# Editing a minibinder against a Bet v I/major latex protein

A lone arginine stands among the helices and loops that form this site on a Bet v I/major latex protein domain-containing protein from flowering plants (Mesangiospermae). Every structure and binding outcome here was predicted by computation, and none was measured.

The target sequence, possibly a single domain of the protein: MRRQEKGQVKVKIGVEVIWRALAKDFKSVVPSSIPNLVKDVEMLEGDGGFGTVYLFNFGPGVPNMSYQKEKIVEFDESQHRIALQVIEGGRLDVGFTFHKATFQLTATGDSETMVDLKVDFETESQETNATGGMIKSVVAFTQALETFLLK

The starting minibinder, 67 residues long: MLEIDIKFTPESRKKFNEMSKNNISPAQLKAEIEATIYMGYDQGYPLSSIAKIVKEEYGVDVELREQ

Backbone model:
């Protein structure tokens, strides 16, 4: 049964700057924002838009996962929406049958953006995971990204 | 809901400062530590094991409590 968790982060960064980080610059921005968690991101397919496949190589602090492949399954430049779905490894090796994270950006000022976050997921068993925490890792990533960009 | 309380000691502050010298600000490092914690939590990893991982990888002590 597919489940969903949602969250929000208001960042002190203009919408086009954070959009470029999540879209065009994603490969470099992720390991720059959380370098001990994600050592490297490789682009295996695509050009950074819809259908792009990224390989995430995790650091030693990530339990039970050494890598994860994610595909861009939603990409809308005009709406500033991007979604990445796990297609191999990572979450799928530790009891998930589906995992997709969505970022929806809305400008709230010249240097301010509301980031609406959503995680859609499904697990093999009813009680394999703690409740209420799925979205929080994405929230924390977004906060690390903000802090990196404001350097 | 998970409460996170990051504790600094002289030893953990030294490790934290070393991590900051690797081109990561203190605020960015704290956010990364939280991301690490929630990735373990989302897998149903025991809270004590998560705290141990954080200590090993970042040199800081954390208190983790479920509400």
């Amino acid at each position: 049964m597919r489940r969903q968790e949602k969250g929000q982060v208001k960042v002190k960064i203009g919408v086009e700057v954070i959009w470029r980080a999540l879209a065009k610059d994603f490969k470099s921005v992720v390991p720059s924002s959380i370098p001990n968690l994600v050592k490297d991101v490789e682009m295996l397919e695509g050009d950074g838009g819809f259908g792009t496949v990224y390989l995430f190589n995790f650091g030693p602090g990530v339990p039970n996962m050494s890598y994860q492949k994610e595909k861009i399954v939603e990409f809308d430049e005009s709406q500033h929406r991007i979604a990445l779905q796990v297609i191999e490894g990572g979450r799928l090796d530790v009891g998930f049958t589906f995992h997709k994270a969505t970022f929806q950006l809305t400008a709230t000022g010249d240097s301010e953006t509301m980031v609406d976050l959503k995680v859609d997921f499904e697990t093999e068993s009813q009680e394999t995971n703690a409740t209420g925490g799925m979205i929080k890792s994405v929230v924390a990533f977004t906060q690390a990204l903000e802090t990196f960009l404001l350097k | 809901m998970l409460e996170i309380d990051i504790k600094f000691t002289p030893e953990s502050r030294k490790k934290f400062n070393e991590m900051s010298k690797n081109n990561i600000s203190p605020a960015q490092l704290k956010a990364e530590i939280e991301a690490t914690i929630y990735m373990g939590y989302d897998q149903g990893y025991p809270l004590s094991s998560i705290a141990k991982i954080v200590k090993e990888e970042y040199g800081v002590d954390v208190e983790l409590r479920e509400q």

The binder's second helix supplied most of the interface, running from Gln28, beside target Ser32 and Ser33, to Asp42 and Gln43, beside target Arg91 and Val94. Its third helix lay against the target loop carrying Pro60, Gly61 and Pro63. Each edit was made on the best design so far, called the baseline.

## Trial 1: Asp42→Glu

Judged against the starting design, the Asp42→Glu variant had a firmer predicted hold. Aspartate had formed a salt bridge with target Arg91 and touched Gly133 and Met134. Glutamate kept the bridge and the Met134 contact, traded Gly133 for target Phe96, and hydrogen-bonded to target Ser137. The extra methylene probably let the carboxylate reach both polar partners. This became the baseline.

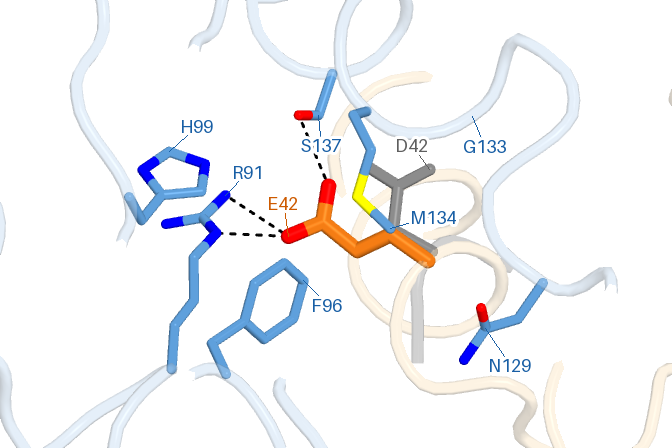
Asp42→Glu, with the old side chain gray, the new one orange, and target residues including Arg91, Phe96 and Ser137 blue. Throughout, dashed lines are the polar contacts of just the one model drawn; the text counts only contacts that most of the models share.

## Trial 2: Ile53→Met

Ile53→Met weakened predicted affinity and was dropped. From the third helix, isoleucine had rested against target Gly61 and Pro63, whereas methionine met only Pro63. Binder Gln43 also lost its hydrogen bond to that proline's backbone. A compact, branched side chain may support this loop better than a flexible one.

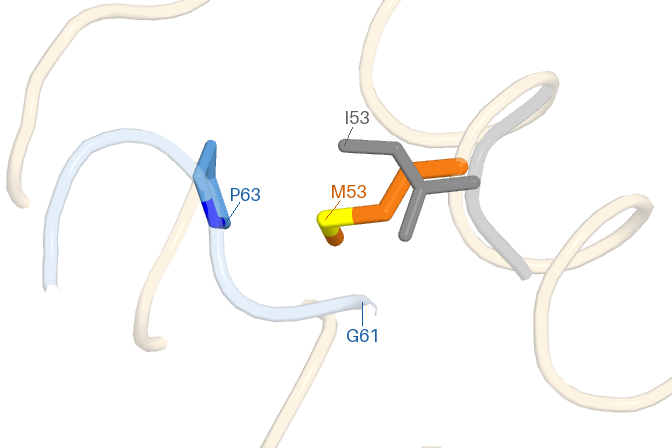
Ile53→Met beside target Gly61 and Pro63.

## Trial 3: Ile24→Lys

Modelling Ile24→Lys suggested far poorer binding, and the baseline stood. Both side chains touched target Pro35 from the loop before the second helix, but binder Glu32 lost hydrogen bonds to target Asn36 and the Leu37 backbone. A charged group may be a poor neighbour for the nonpolar proline ring.

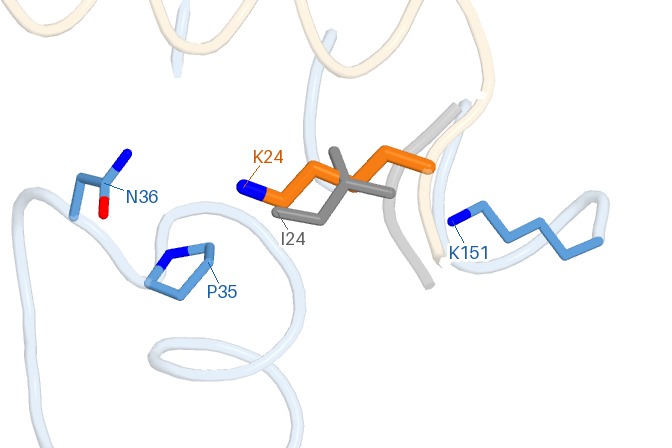
Ile24→Lys with target Pro35, Asn36 and Lys151.

## Trial 4: Glu42→Leu

The modelled interface after Glu42→Leu was far less stable, so glutamate stayed. The binder could not be placed reliably, leaving no new contacts to interpret. Leucine can form neither the salt bridge to target Arg91 nor the hydrogen bond to Ser137, which plausibly accounted for the loss.

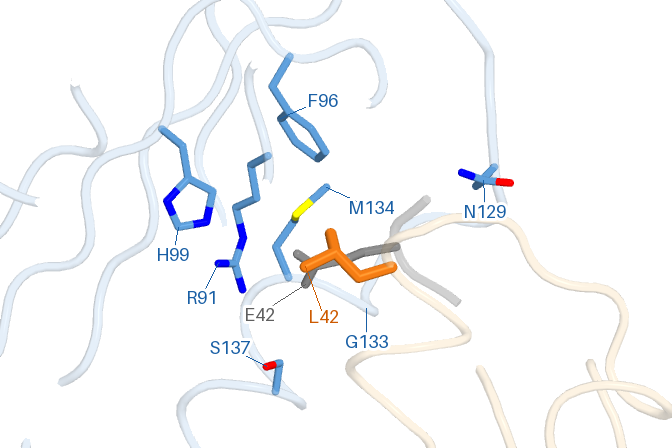
Glu42→Leu with target Arg91, Phe96 and Ser137.

## Trial 5: Glu32→Met

Following Glu32→Met, the binder was predicted to bind more strongly. Glutamate, on the second helix, had lain against target Ile34, Asn36 and Leu37, hydrogen-bonding to the last two. Methionine gave up those bonds but kept the packing and added target Pro35. Nearby, binder Ala35 took over contact with target Leu37 from Thr36 and Met39, while Thr36 bonded to the backbone of target Gly61.

This largely nonpolar loop may have favoured a side chain that is cheaper to bury than a carboxylate. The edit joined Glu42 in the baseline.

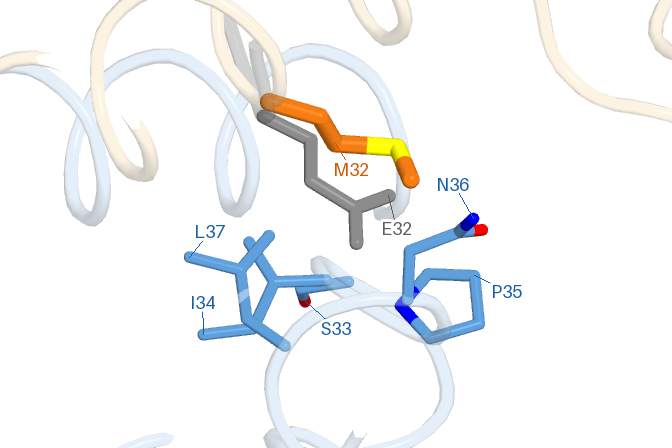
Glu32→Met with target Ile34, Pro35, Asn36 and Leu37.

## Trial 6: Thr36→Ile

With Thr36→Ile, expected affinity fell sharply, and the edit was discarded. Threonine had hydrogen-bonded to the target Gly61 backbone from the middle of the second helix. Isoleucine, which has no hydroxyl, leaned on target Leu37 instead, and binder Ala35 lost its contact there. Both the missing bond and the added bulk may have mattered.

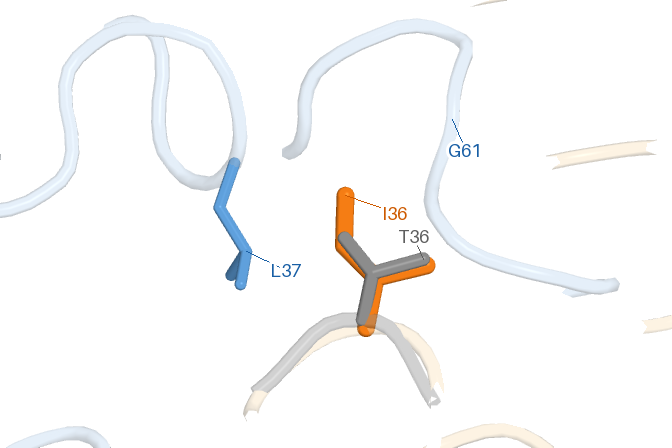
Thr36→Ile with target Leu37 and Gly61.

## Trial 7: Tyr45→Leu

Against the baseline, the predicted hold of Tyr45→Leu was about the same. Tyrosine, in the loop after the second helix, had touched target Pro63 and Asn64, while leucine kept only Pro63. Nonpolar contact with the proline was apparently sufficient. The baseline retained tyrosine.

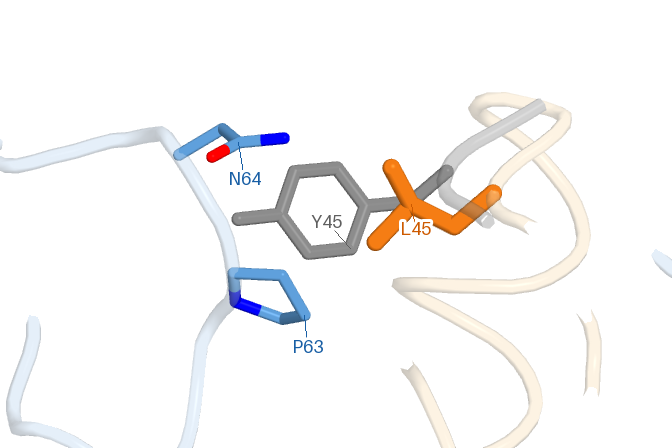
Tyr45→Leu beside target Pro63 and Asn64.

## Trial 8: Thr36→Asn

Thr36→Asn lowered computed affinity and was set aside. Asparagine preserved the hydrogen bond to target Gly61 but also pressed against target Leu37, which lost contact with binder Met32 and Ala35. Keeping the bond may explain why it cost less than isoleucine, although both larger residues seemed to disturb the packing around that leucine.

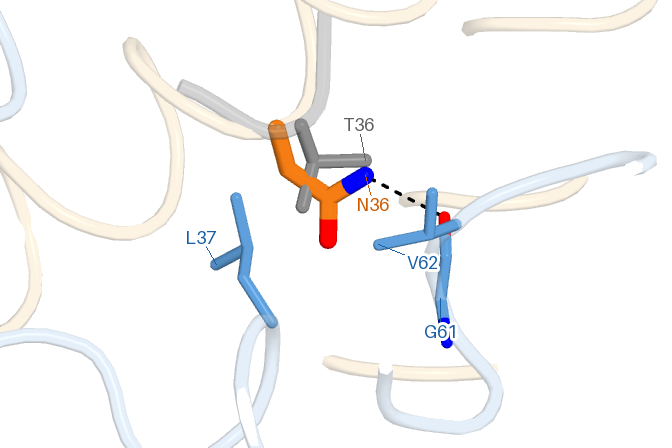
Thr36→Asn with target Leu37, Gly61 and Val62.

## Trial 9: Glu57→Ala

The prediction for Glu57→Ala pointed to poorer binding, so it was not kept. Glutamate, on the third helix, had hydrogen-bonded to target Asn36 and touched Pro60. Alanine still met both, bonding through its backbone, while binder Ile53 lost contact with target Gly61. These modest shifts did not clearly explain the decline.

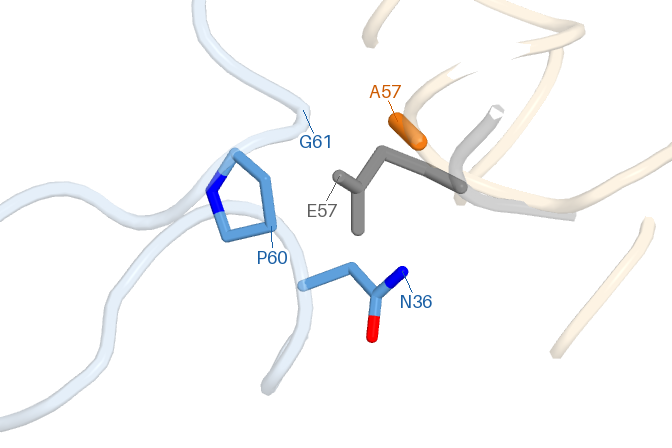
Glu57→Ala with target Asn36, Pro60 and Gly61.

## Trial 10: Glu42→Ala

After Glu42→Ala, the interface was predicted to be much less stable, and the edit was rejected. Alanine only grazed target Thr128, Ala130 and Met134. Glutamate's links to target Arg91, Phe96 and Ser137 were gone, presumably because a methyl group offers neither charge nor reach.

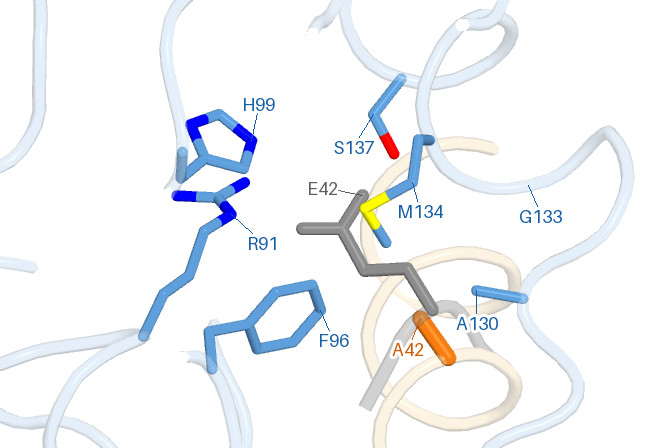
Glu42→Ala with target Arg91, Ala130, Met134 and Ser137.

## Trial 11: Ala31→Val

Following Ala31→Val, modelled binding was far weaker, so alanine remained. Either residue sat against Gln143 and Ala144 on a target helix, but with valine, binder Gln43 and Glu57 lost their hydrogen bonds to target Asn64 and Asn36, respectively. Extra bulk between closely apposed helices may have shifted the whole binder.

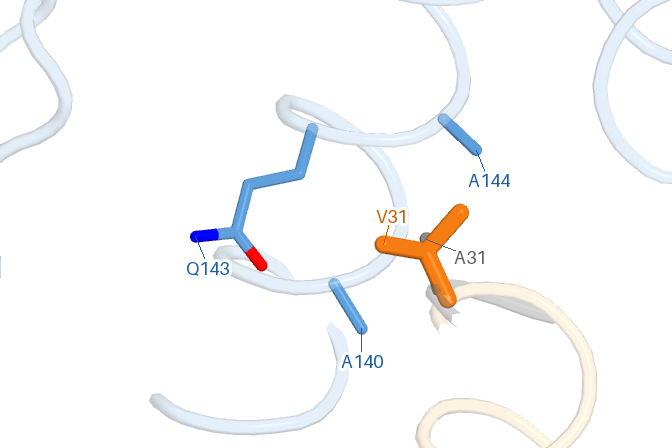
Ala31→Val with target Ala140, Gln143 and Ala144.

## Trial 12: Glu42→His

With Glu42→His, affinity was expected to drop steeply, and the baseline was unchanged. Histidine settled against target Ala130, Gly133 and Met134, bonding to the backbone of the last two, but lost glutamate's links to target Arg91 and Ser137. Hydrogen bonds from a mostly neutral ring apparently could not replace the charge pair.

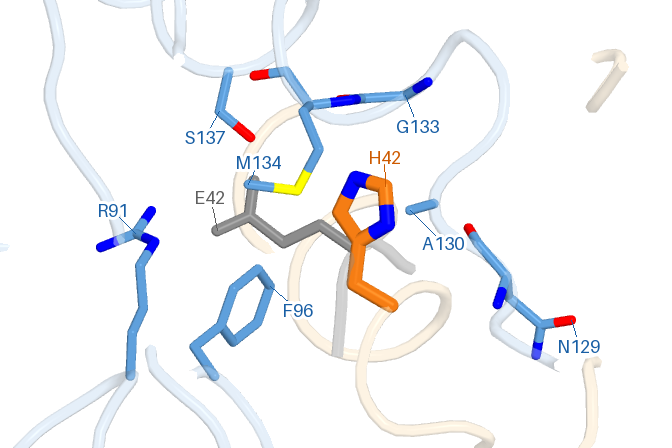
Glu42→His with target Arg91, Ala130, Gly133 and Met134.

## Trial 13: Tyr41→Trp

Compared with the baseline, Tyr41→Trp gave a computed hold neither clearly firmer nor looser, and was not adopted. Both rings lay over target Ala130 and Gly133 from the second helix. Only tyrosine bonded to the backbone of target Asn129, suggesting that this bond was dispensable while a flat ring covered the patch.

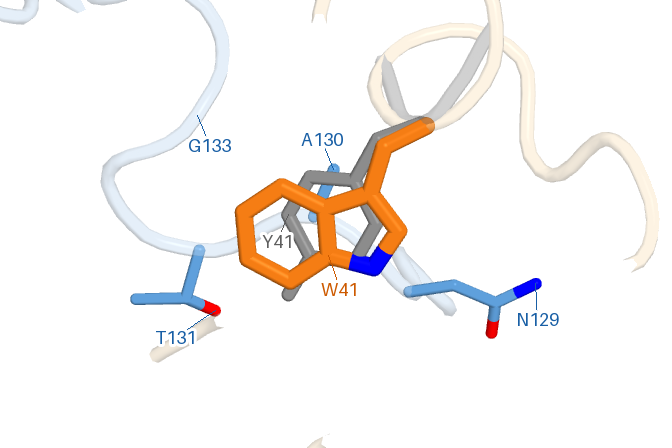
Tyr41→Trp with target Asn129, Ala130 and Gly133.

## Trial 14: Glu57→Gln

Glu57→Gln left predicted affinity essentially as it was, and glutamate stayed. Glutamine still touched target Pro60 and now bonded to target Asn36 through its backbone. Alanine had done the same yet fared worse, so side-chain length may have counted for more than charge here.

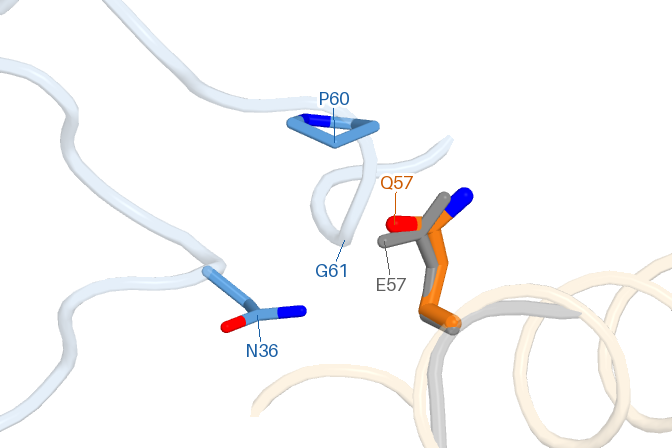
Glu57→Gln with target Asn36, Pro60 and Gly61.

## Trial 15: Ile53→Val

Modelling Ile53→Val suggested roughly unchanged binding, so isoleucine was retained. Unlike methionine, valine preserved contact with both target Gly61 and Pro63. It shares isoleucine's branching near the backbone, which may be what suited this loop.

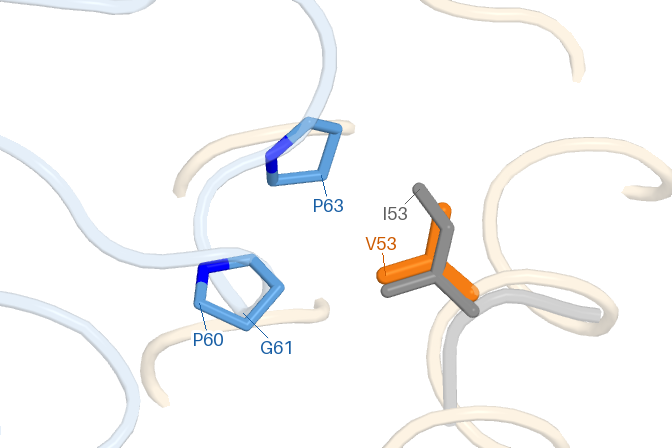
Ile53→Val with target Pro60, Gly61 and Pro63.

## Trial 16: Met39→Arg

The computed interface after Met39→Arg was far less stable, and the edit was dropped. Methionine had rested on target Val62, whereas arginine brought its positive charge close to target Arg91. Along the same binder helix, Ala31, Tyr38 and Tyr41 each lost a target contact. Repulsion between the arginines was the likely cause.

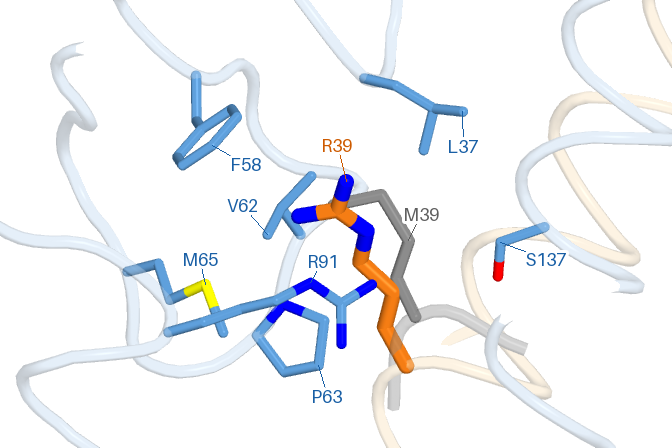
Met39→Arg with target Phe58, Val62, Met65 and Arg91.

## Trial 17: Ile24→Arg

Following Ile24→Arg, the binder was predicted to bind far more weakly, and isoleucine stayed. In this baseline, isoleucine only brushed target Pro35 and Lys151, and arginine brushed Pro35 alone. Binder Gln28 lost its hydrogen bond to target Lys151, while binder Met32 and Ala35 came away from target Leu37. Such light direct contacts explained little, but together with the lysine result, the loss hinted that positive charge was unwelcome near target Pro35 and Lys151.

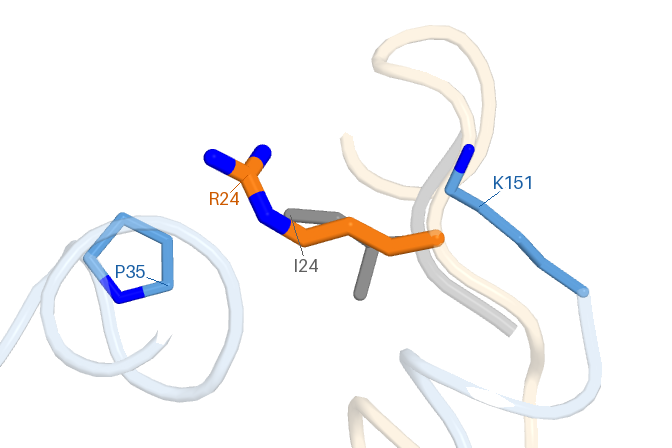
Ile24→Arg with target Pro35 and Lys151.

## The resulting design and what the target wants

The best design combined Asp42→Glu and Glu32→Met, and was predicted to bind far better than the starting one.

Its sequence: MLEIDIKFTPESRKKFNEMSKNNISPAQLKAMIEATIYMGYEQGYPLSSIAKIVKEEYGVDVELREQ

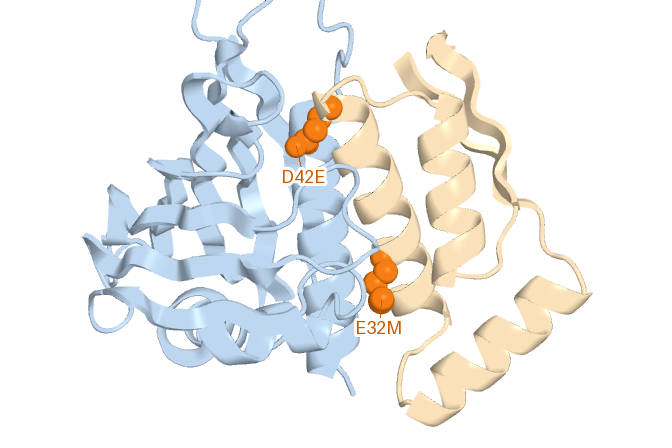
The whole final complex, with the target pale blue, the binder pale orange, and the changed side chains, Met32 and Glu42, as orange spheres.

The predictions favoured an interface carried by the binder's second helix. Position 42 did best with an acid long enough to reach both target Arg91 and Ser137, and position 32 with nonpolar methionine against the target's Ile34 to Leu37 loop. Between and beside them, the models preferred small alanine at 31, compact, hydrogen-bonding threonine at 36, and uncharged methionine at 39.

The edges were more forgiving, accepting tyrosine or tryptophan at binder position 41, tyrosine or leucine at 45, isoleucine or valine at 53, and glutamate or glutamine at 57. The predictions argued against removing the acid at 42, placing positive charge at 24 or 39, adding bulk at 31 or 36, using methionine at 53, or trimming 57 to alanine.